# An antibody Fv against a DUF6894 family protein

The binder covers a surface of strands, loops and the edge of a helix on a DUF6894 family protein from Sphingomonadales. The target shown may be just one domain.

Target sequence: MPRYFFHLYDDIVLHDEEGIELPDIAAARDEAVRAAREMACQEVQNGKLSLHHRIEVEDEQNRPVLTLPFKAAFAVEDKSAG

Starting antibody: VH: QVQLVESGGGLVKPGGSLRLSCAASGFTIIKLAMNWVRQAPGKGLEWVGRINSKKFGSTTDHAAPVKGRFAISRDDSENTLYLQMNSLKTEDTAVYYCTTILRLDTPDTSPYKEVWGQGTMVTVSS VL: DIQMTQSPSSLSASVGDRVTITCRAGQSVEVVVNWYQQKPGKAPKLLIYAASNLASGVPSRFSGSGSGTDFTLTISSLQREDFATYYCQQISNLDSFGGGTKVEIK

Structure prediction before any mutation:
């Protein structure tokens, strides 16, 4: 089963050295969404949300196969738009 | 300054063999998958093969046209990648590049930089 | 091997033009597509990774889009230094490049 690595890029970089075995890139995307939502919640608890923060998913060949910005992990609605 | 330098190219007859080297400097290859890519004169890019890092067993993959004729190896202590080319054909004539990808620790910019050598020319001709 | 069909094979354009290049994968590659620029006598340079992300140092006039089988590289306002050959690459199942698109001065 392929292994994917989930690196967090916020104000600092947190590298995933262990990785997670997942069946395919679609499963890796689902895991990246979960991780991004978890981290975004932490940012909101500290009074800030930086939508450009992101998860970079790497394959076993050190290649970026998916970039998931926090803004892509959830919807942001602002009903003041006129 | 990070660099990859290919060597070992030259003129060889069909059916012959060559061994290409790719020396890395400014970074170590032990944790990296390494790739060979070739380009025939006036033609497009063609992936040749890859060797995975030692962590993933240094397993190799090859493109169909070269499978069984080319072999990729690495010497992590010498920071060098190799391509053994056997049973060469005229259609193997190309510039051969080695390449890899580095992850930079820069949270505010794109973290990925590909490193390519300048290539070494292999000419297979009678 | 997943075939990447790139079009057009060449185009002529003027400085300031918007240029669009497409790649179609023979089967889904999700978003695992890169784009490269190559100038004569030089090694290729990574422009876009994972379909839509700019590589380090790449000007914002370059953009990528697509998922699944259809992918697009766009240059919003072509500059003199952008005359080059462009390649897409899939890395989902083994690696393969498209045939290239040569962008020439009109």
């Amino acid at each position: 089963m392929p292994r994917y690595f989930f690196h967090l890029y916020d104000d600092i970089v947190l590298h995933d050295e262990e990785g997670i075995e997942l069946p395919d890139i679609a499963a890796a995307r689902d895991e990246a969404v979960r991780a991004a939502r978890e981290m975004a919640c932490q940012e909101v608890q500290n009074g800030k949300l930086s939508l450009h923060h992101r998860i970079e998913v790497e394959d076993e060949q050190n290649r970026p196969v998916l970039t998931l910005p926090f803004k892509a992990a959830f919807a942001v609605e602002d009903k003041s738009a006129g | 300054q990070v660099q990859l330098v290919e060597s070992g190219g030259g003129l060889v007859k069909p059916g012959g063999s060559l061994r290409l080297s790719c020396a890395a400097s400014g970074f170590t290859i032990i944790k990296l998958a390494m790739n060979w890519v070739r380009q025939a004169p006036g033609k497009g890019l063609e992936w040749v093969g890859r060797i995975n890092s030692k962590k993933f067993g240094s397993t190799t993959d090859h493109a169909a046209p070269v499978k069984g004729r080319f072999a990729i190896s690495r010497d992590d202590s010498e920071n060098t990648l190799y391509l053994q080319m056997n049973s060469l054909k005229t259609e193997d004539t190309a510039v051969y590049y080695c390449t890899t990808i580095l992850r930079l620790d820069t949270p505010d910019t794109s973290p990925y930089k590909e490193v390519w050598g300048q290539g070494t020319m292999v000419t297979v001709s009678s | 091997d997943i075939q990447m069909t790139q079009s057009p094979s060449s185009l002529s354009a003027s400085v300031g033009d918007r240029v669009t290049i497409t790649c179609r994968a023979g089967q889904s590659v999700e978003v695992v597509v890169n784009w490269y620029q190559q100038k004569p006598g030089k090694a290729p340079k990574l422009l876009i990774y994972a379909a839509s992300n700019l590589a380090s140092g790449v000007p914002s006039r370059f953009s990528g889009s697509g998922s699944g089988t259809d992918f697009t590289l766009t240059i919003s306002s072509l500059q003199r230094e952008d005359f080059a050959t462009y390649y897409c690459q899939q890395i989902s199942n083994l690696d393969s490049f498209g045939g290239g698109t040569k962008v020439e001065i009109k």

Numbering runs sequentially along each chain, not by an antibody scheme. Every structure and binding outcome here is computed, and none is measured. Each round mutates the current lead, initially the starting antibody.

## Round 1

How do heavy-chain Phe56→Tyr and Pro111→Lys, with light-chain Tyr49→His, affect the thermodynamic favourability of binding?

Predicted favourability drops sharply. In the lead, Phe56 rests against target Phe5 and Glu60, Pro111 against target Tyr9 and Glu56, and Tyr49 hydrogen-bonds to target Glu56. The variant has no reliable pose, so its contacts cannot identify a culprit.

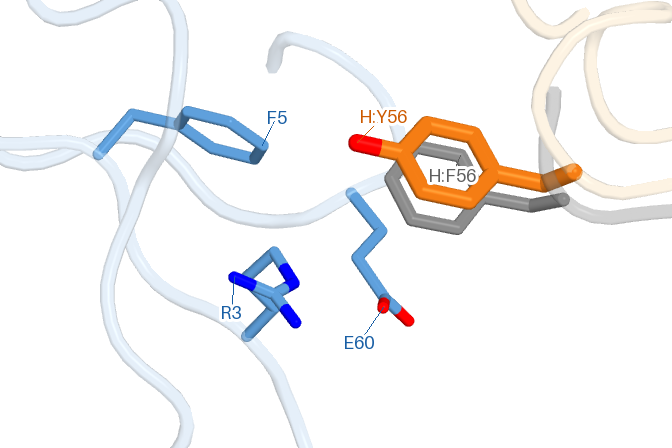
Heavy-chain Phe56→Tyr near target Phe5 and Glu60, with the old side chain gray, the new one orange and target residues blue. Throughout, dashed lines are the polar contacts of just the one model drawn; a bond that most other predictions lack is treated as absent in the text.

## Round 2

A colleague expects heavy-chain Leu32→Phe and Asp105→Leu, with light-chain Tyr49→Phe, to weaken binding. Do you agree?

The prediction agrees, by a wide margin, and no dependable pose emerges. Leucine cannot reproduce Asp105's hydrogen bond to target His15, and phenylalanine lacks Tyr49's hydroxyl. Leu32 only grazes target Asn62 in the lead.

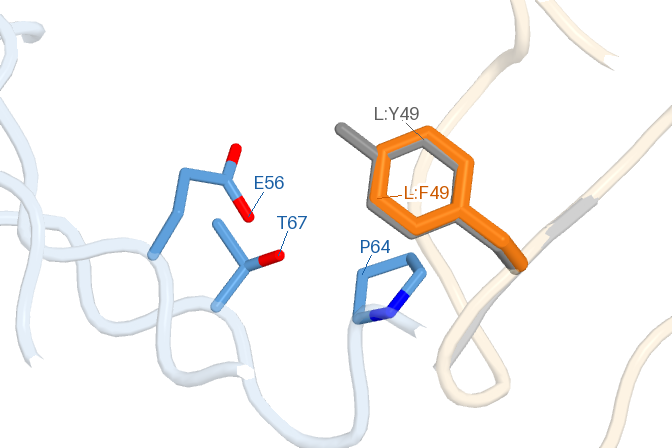
Light-chain Tyr49→Phe, laid onto the earlier pose, near target Glu56, Pro64 and Thr67.

## Round 3

Which way does binding move with heavy-chain Leu32→Pro and Tyr112→Phe, plus light-chain Tyr49→Arg?

Steeply downward in the model, which cannot place the variant confidently. Both tyrosines normally lie against target Pro64 and hydrogen-bond to a glutamate, Tyr112 to target Glu58. Losing that pairing may matter, though proline could also distort CDR-H1.

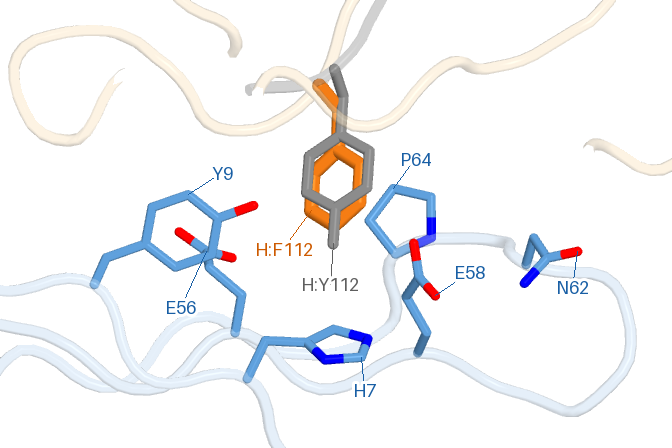
Heavy-chain Tyr112→Phe near target Glu56, Glu58 and Pro64.

## Round 4

Can you tell whether heavy-chain Arg50→Glu, Phe56→Lys and Asp105→Thr compromise binding?

Yes, predicted binding is compromised. Glu50 removes a like-charge pairing with target Arg63 but hardly reaches target Gln61, where Arg50 packs. Lys56 hydrogen-bonds to target Glu60's backbone but leaves Phe5, and Thr105 lets go of target His15. CDR-H1 also loses its backbone bonds to target Asn62.

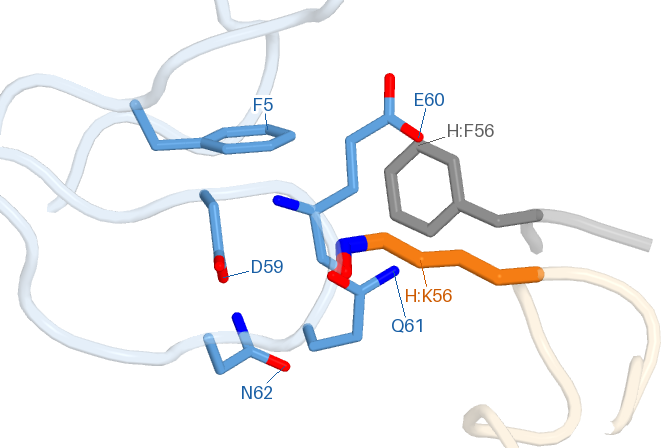
Heavy-chain Phe56→Lys near target Phe5 and Glu60.

## Round 5

Do heavy-chain Ile101→Trp, Asp108→Pro and Ser110→Thr make the association less stable?

No, it is predicted to become more stable, and this variant becomes the current lead. Trp101 keeps isoleucine's packing on target Arg63 and Pro64 and adds a backbone hydrogen bond to Asn62. Pro108 settles against target Tyr9 and Val13, where aspartate has no lasting contact; Thr110 makes none.

Broader packing and a stiffer CDR-H3 may outweigh the hydrogen bonds lost from heavy-chain Lys31 and Asp105, but no mutation earns the credit alone.

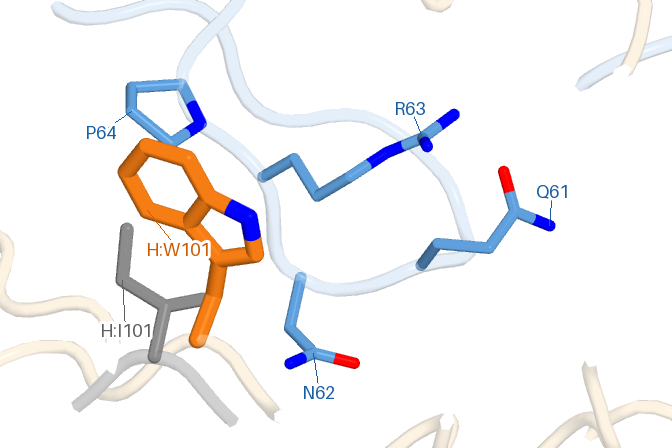
Heavy-chain Ile101→Trp near target Asn62, Arg63 and Pro64.

## Round 6

Is binding tighter or looser after heavy-chain Arg50→Pro, Arg103→Phe and Pro111→Thr?

Looser, by prediction. Arg103 hydrogen-bonds to target His7 and His15 and forms a salt bridge with Glu58. Phenylalanine packs on target Tyr9, Val13 and His15 but can replace none of those bonds. Pro50 still meets target Gln61, while Thr111 leaves Tyr9.

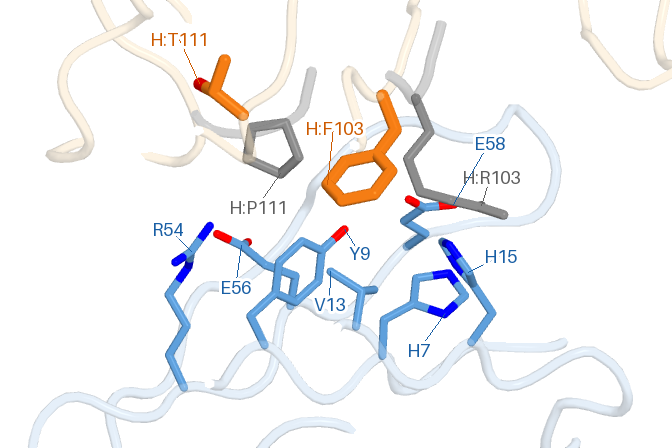
Heavy-chain Arg103→Phe and Pro111→Thr near target His7, Tyr9, His15 and Glu58.

## Round 7

What happens to the favourability of binding with heavy-chain Arg50→Lys and Asn52→Arg, plus light-chain Val32→His?

Its computed value falls greatly, leaving no trustworthy pose. In the lead, Arg50 packs on target Gln61, Asn52 hydrogen-bonds to it, and Val32 touches target Val65. The larger replacements for Asn52 and Val32 might crowd these sites.

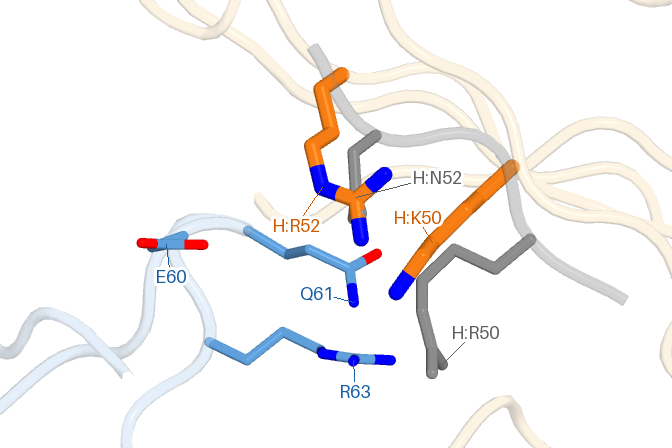
Heavy-chain Arg50→Lys and Asn52→Arg near target Glu60, Gln61 and Arg63.

## Round 8

Is a colleague right to suspect that heavy-chain Lys55→Gln, Thr109→Gln and Tyr112→Pro give poorer binding?

Yes, as modelled. Gln109 gains hydrogen bonds to target Arg54 and the Asp10 backbone. However, Gln55 loses lysine's bond to target Glu17's backbone, and Pro112 keeps target Pro64 but gives up Glu58. The losses apparently outweigh the gains.

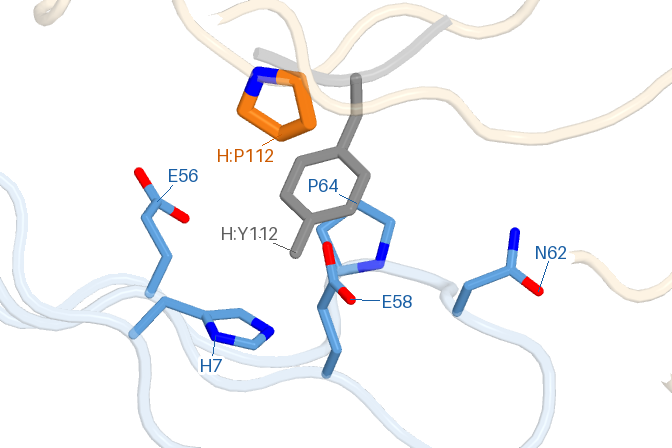
Heavy-chain Tyr112→Pro near target Glu58 and Pro64.

## Round 9

In which direction do heavy-chain Trp101→Arg and Pro111→Gly, with light-chain Tyr49→His, shift binding?

Far downward, the prediction says, with no convincing pose. Arginine would bring positive charge beside target Arg63, and glycine may loosen CDR-H3 where proline meets target Tyr9. His49 also changes the ring lying against target Pro64.

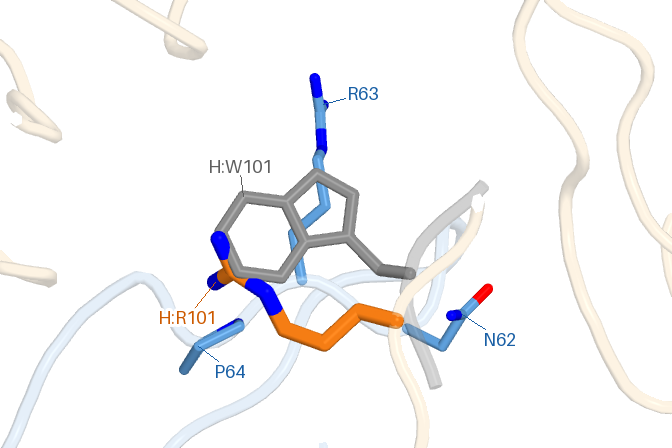
Heavy-chain Trp101→Arg near target Asn62, Arg63 and Pro64.

## Round 10

Would you say heavy-chain Pro108→Ile, Thr109→Val and Tyr112→Leu compromise binding?

They are predicted to, severely. Ile108 loses proline's packing on target Tyr9 and Val13, and Val109 has no stable partner. Leu112 reaches target Pro64 but not Glu58, suggesting that hydrophobic contact alone cannot replace tyrosine. Heavy-chain Arg103 also loses its bond to target His15.

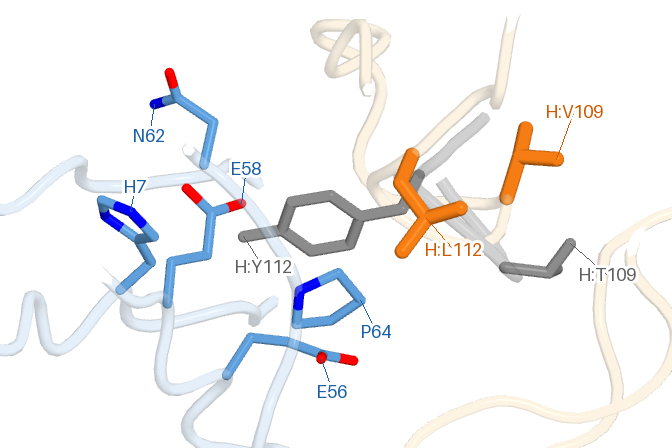
Heavy-chain Tyr112→Leu and Thr109→Val, with target Glu56, Glu58 and Pro64.

## Round 11

Do heavy-chain Leu32→Asn, Thr109→Asp and Pro111→Ile destabilize the complex?

Yes, the modelled complex is less stable. Asn32 leaves target Asn62, where leucine now packs, and heavy-chain Ala33 and Trp101 lose their backbone bonds to it. Ile111 leaves target Tyr9, while Asp109 merely brushes Tyr9 and Arg54. New hydrogen bonds from heavy-chain Asp105 do not appear to compensate.

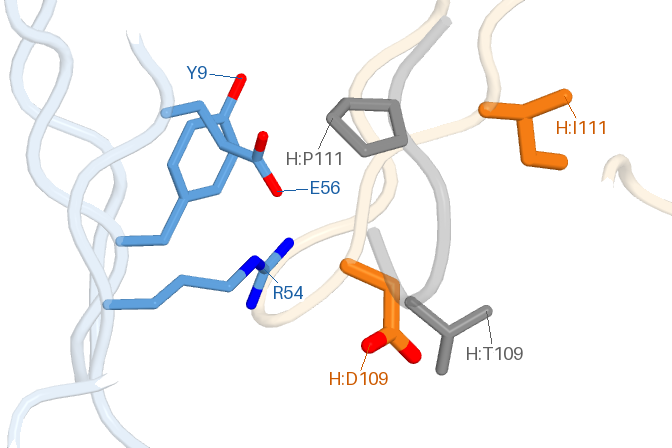
Heavy-chain Thr109→Asp and Pro111→Ile near target Tyr9, Arg54 and Glu56.

## Round 12

Tighter or looser with heavy-chain Leu32→Asn and Pro108→Tyr, plus light-chain Ile91→Leu?

Much looser, as computed. Tyr108 trades target Tyr9 and Val13 for Asp10, Asp11 and His52, while Leu91 preserves the contacts with target Arg63. The hold on target Asn62 changes at Asn32 and heavy-chain Trp101, which loses its backbone bond, but this hardly explains so large a drop.

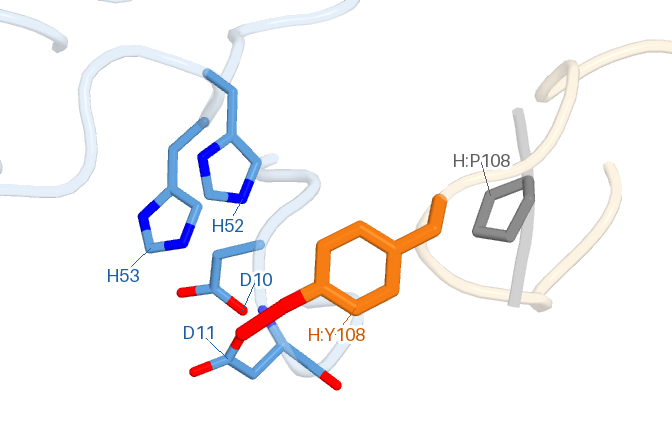
Heavy-chain Pro108→Tyr, with the old binder laid onto the new pose, near target Asp10, Asp11 and His52.

## Round 13

How does binding favourability respond to heavy-chain Arg103→His and Pro111→Asp, with light-chain Asp95→Glu?

It is predicted to fall a long way. The shorter, mostly neutral His103 hydrogen-bonds to target Tyr9 and Glu58 but loses the salt bridge and both target histidines. Asp111 leaves Tyr9, and backbone bonds to target Asn62 vanish. Glu95 retains the salt bridge to target Arg63.

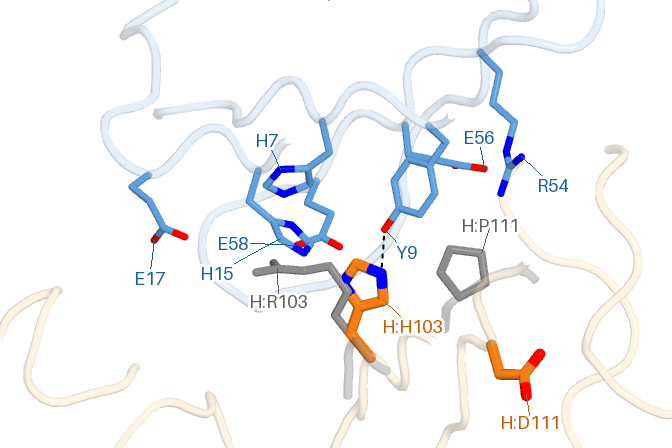
Heavy-chain Arg103→His and Pro111→Asp near target His7, Tyr9, His15 and Glu58.

## Round 14

A colleague thinks heavy-chain Phe56→Ser and Tyr112→Gln, with light-chain Asp95→Tyr, bind more poorly than the current lead. What is your view?

Far more poorly, according to the model, which finds no secure pose. The mutations remove the rings facing target Phe5 and Pro64, along with the charge paired with target Arg63. Any could contribute.

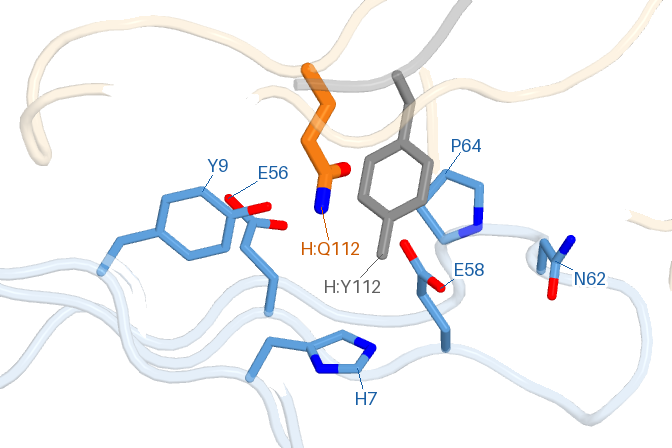
Heavy-chain Tyr112→Gln near target Glu58 and Pro64.

## Round 15

Where does binding go with heavy-chain Ala33→Asn and Phe56→Ala, plus light-chain Ile91→Arg?

Predicted binding goes sharply down, and the pose is uncertain. Asn33 may crowd target Gln61, where alanine fits. Ala56 has no ring for target Phe5, and Arg91 would replace packing on target Arg63 with a like charge.

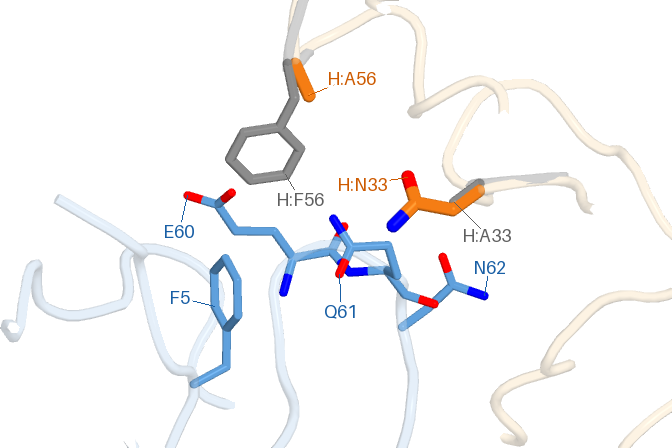
Heavy-chain Ala33→Asn and Phe56→Ala, laid onto the earlier pose, near target Phe5, Glu60, Gln61 and Asn62.

## Round 16

Do heavy-chain Thr109→Asp and Lys113→Ile, with light-chain Leu94→Thr, compromise binding?

No, they strengthen predicted binding, and the variant becomes the current lead. Asp109, like threonine, only skims target Arg54, and the other two positions make no lasting contact before or after. Asp109 also appears in the weaker round 11 variant, so it is no guarantee.

The effect may be indirect. Light-chain Glu30 gains a salt bridge to target Arg29, and light-chain Val32 reaches target Ile25. A backbone bond to target Arg63 passes from light-chain Ile91 to Ser92, while heavy-chain Lys55 releases target Glu17.

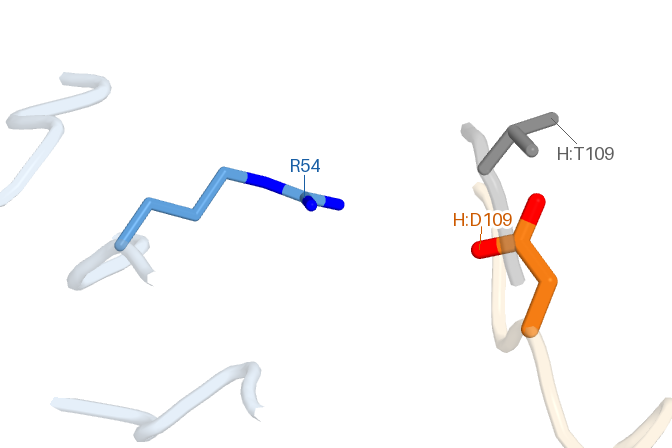
Heavy-chain Thr109→Asp, with the old binder laid onto the new pose, near target Arg54.

## What this target wants

The best design carries the mutations of rounds 5 and 16. It has a confidently modelled interface and is predicted to bind far better than the start.

Final antibody: VH: QVQLVESGGGLVKPGGSLRLSCAASGFTIIKLAMNWVRQAPGKGLEWVGRINSKKFGSTTDHAAPVKGRFAISRDDSENTLYLQMNSLKTEDTAVYYCTTWLRLDTPPDTPYIEVWGQGTMVTVSS VL: DIQMTQSPSSLSASVGDRVTITCRAGQSVEVVVNWYQQKPGKAPKLLIYAASNLASGVPSRFSGSGSGTDFTLTISSLQREDFATYYCQQISNTDSFGGGTKVEIK

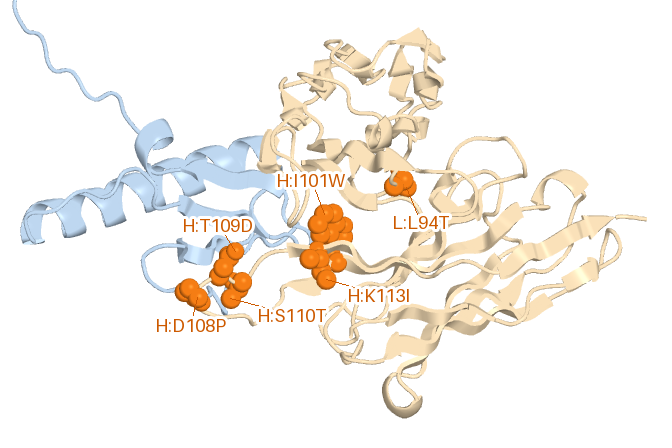
The final complex, with the target pale blue, the binder pale orange and side chains differing from the start as orange spheres.

The predictions favor enclosing the target's Gln61–Pro64 loop. On the heavy chain, that means small Ala33 and broad Trp101, both bonding through backbone to Asn62, with Leu32 alongside and Arg50 and Asn52 meeting Gln61. On the light chain, nonpolar Ile91 and acidic Asp95 hold target Arg63, and aromatic Tyr49 covers Pro64.

On the target's strands, they favor long, positive heavy-chain Arg103 against His7, His15 and Glu58, and heavy-chain Tyr112, which combines a ring with a hydrogen bond to Glu58. Heavy-chain Phe56 covers target Phe5, and heavy-chain Thr110 ends up hydrogen-bonding to target Tyr9. Acidic light-chain Glu30 suits the helix at target Arg29.

The predictions argue against replacing those aromatics, Arg103 or heavy-chain Pro108 and Pro111, and against giving up the backbone bonds to target Asn62. Because mutations always come in groups, each of these preferences remains an inference.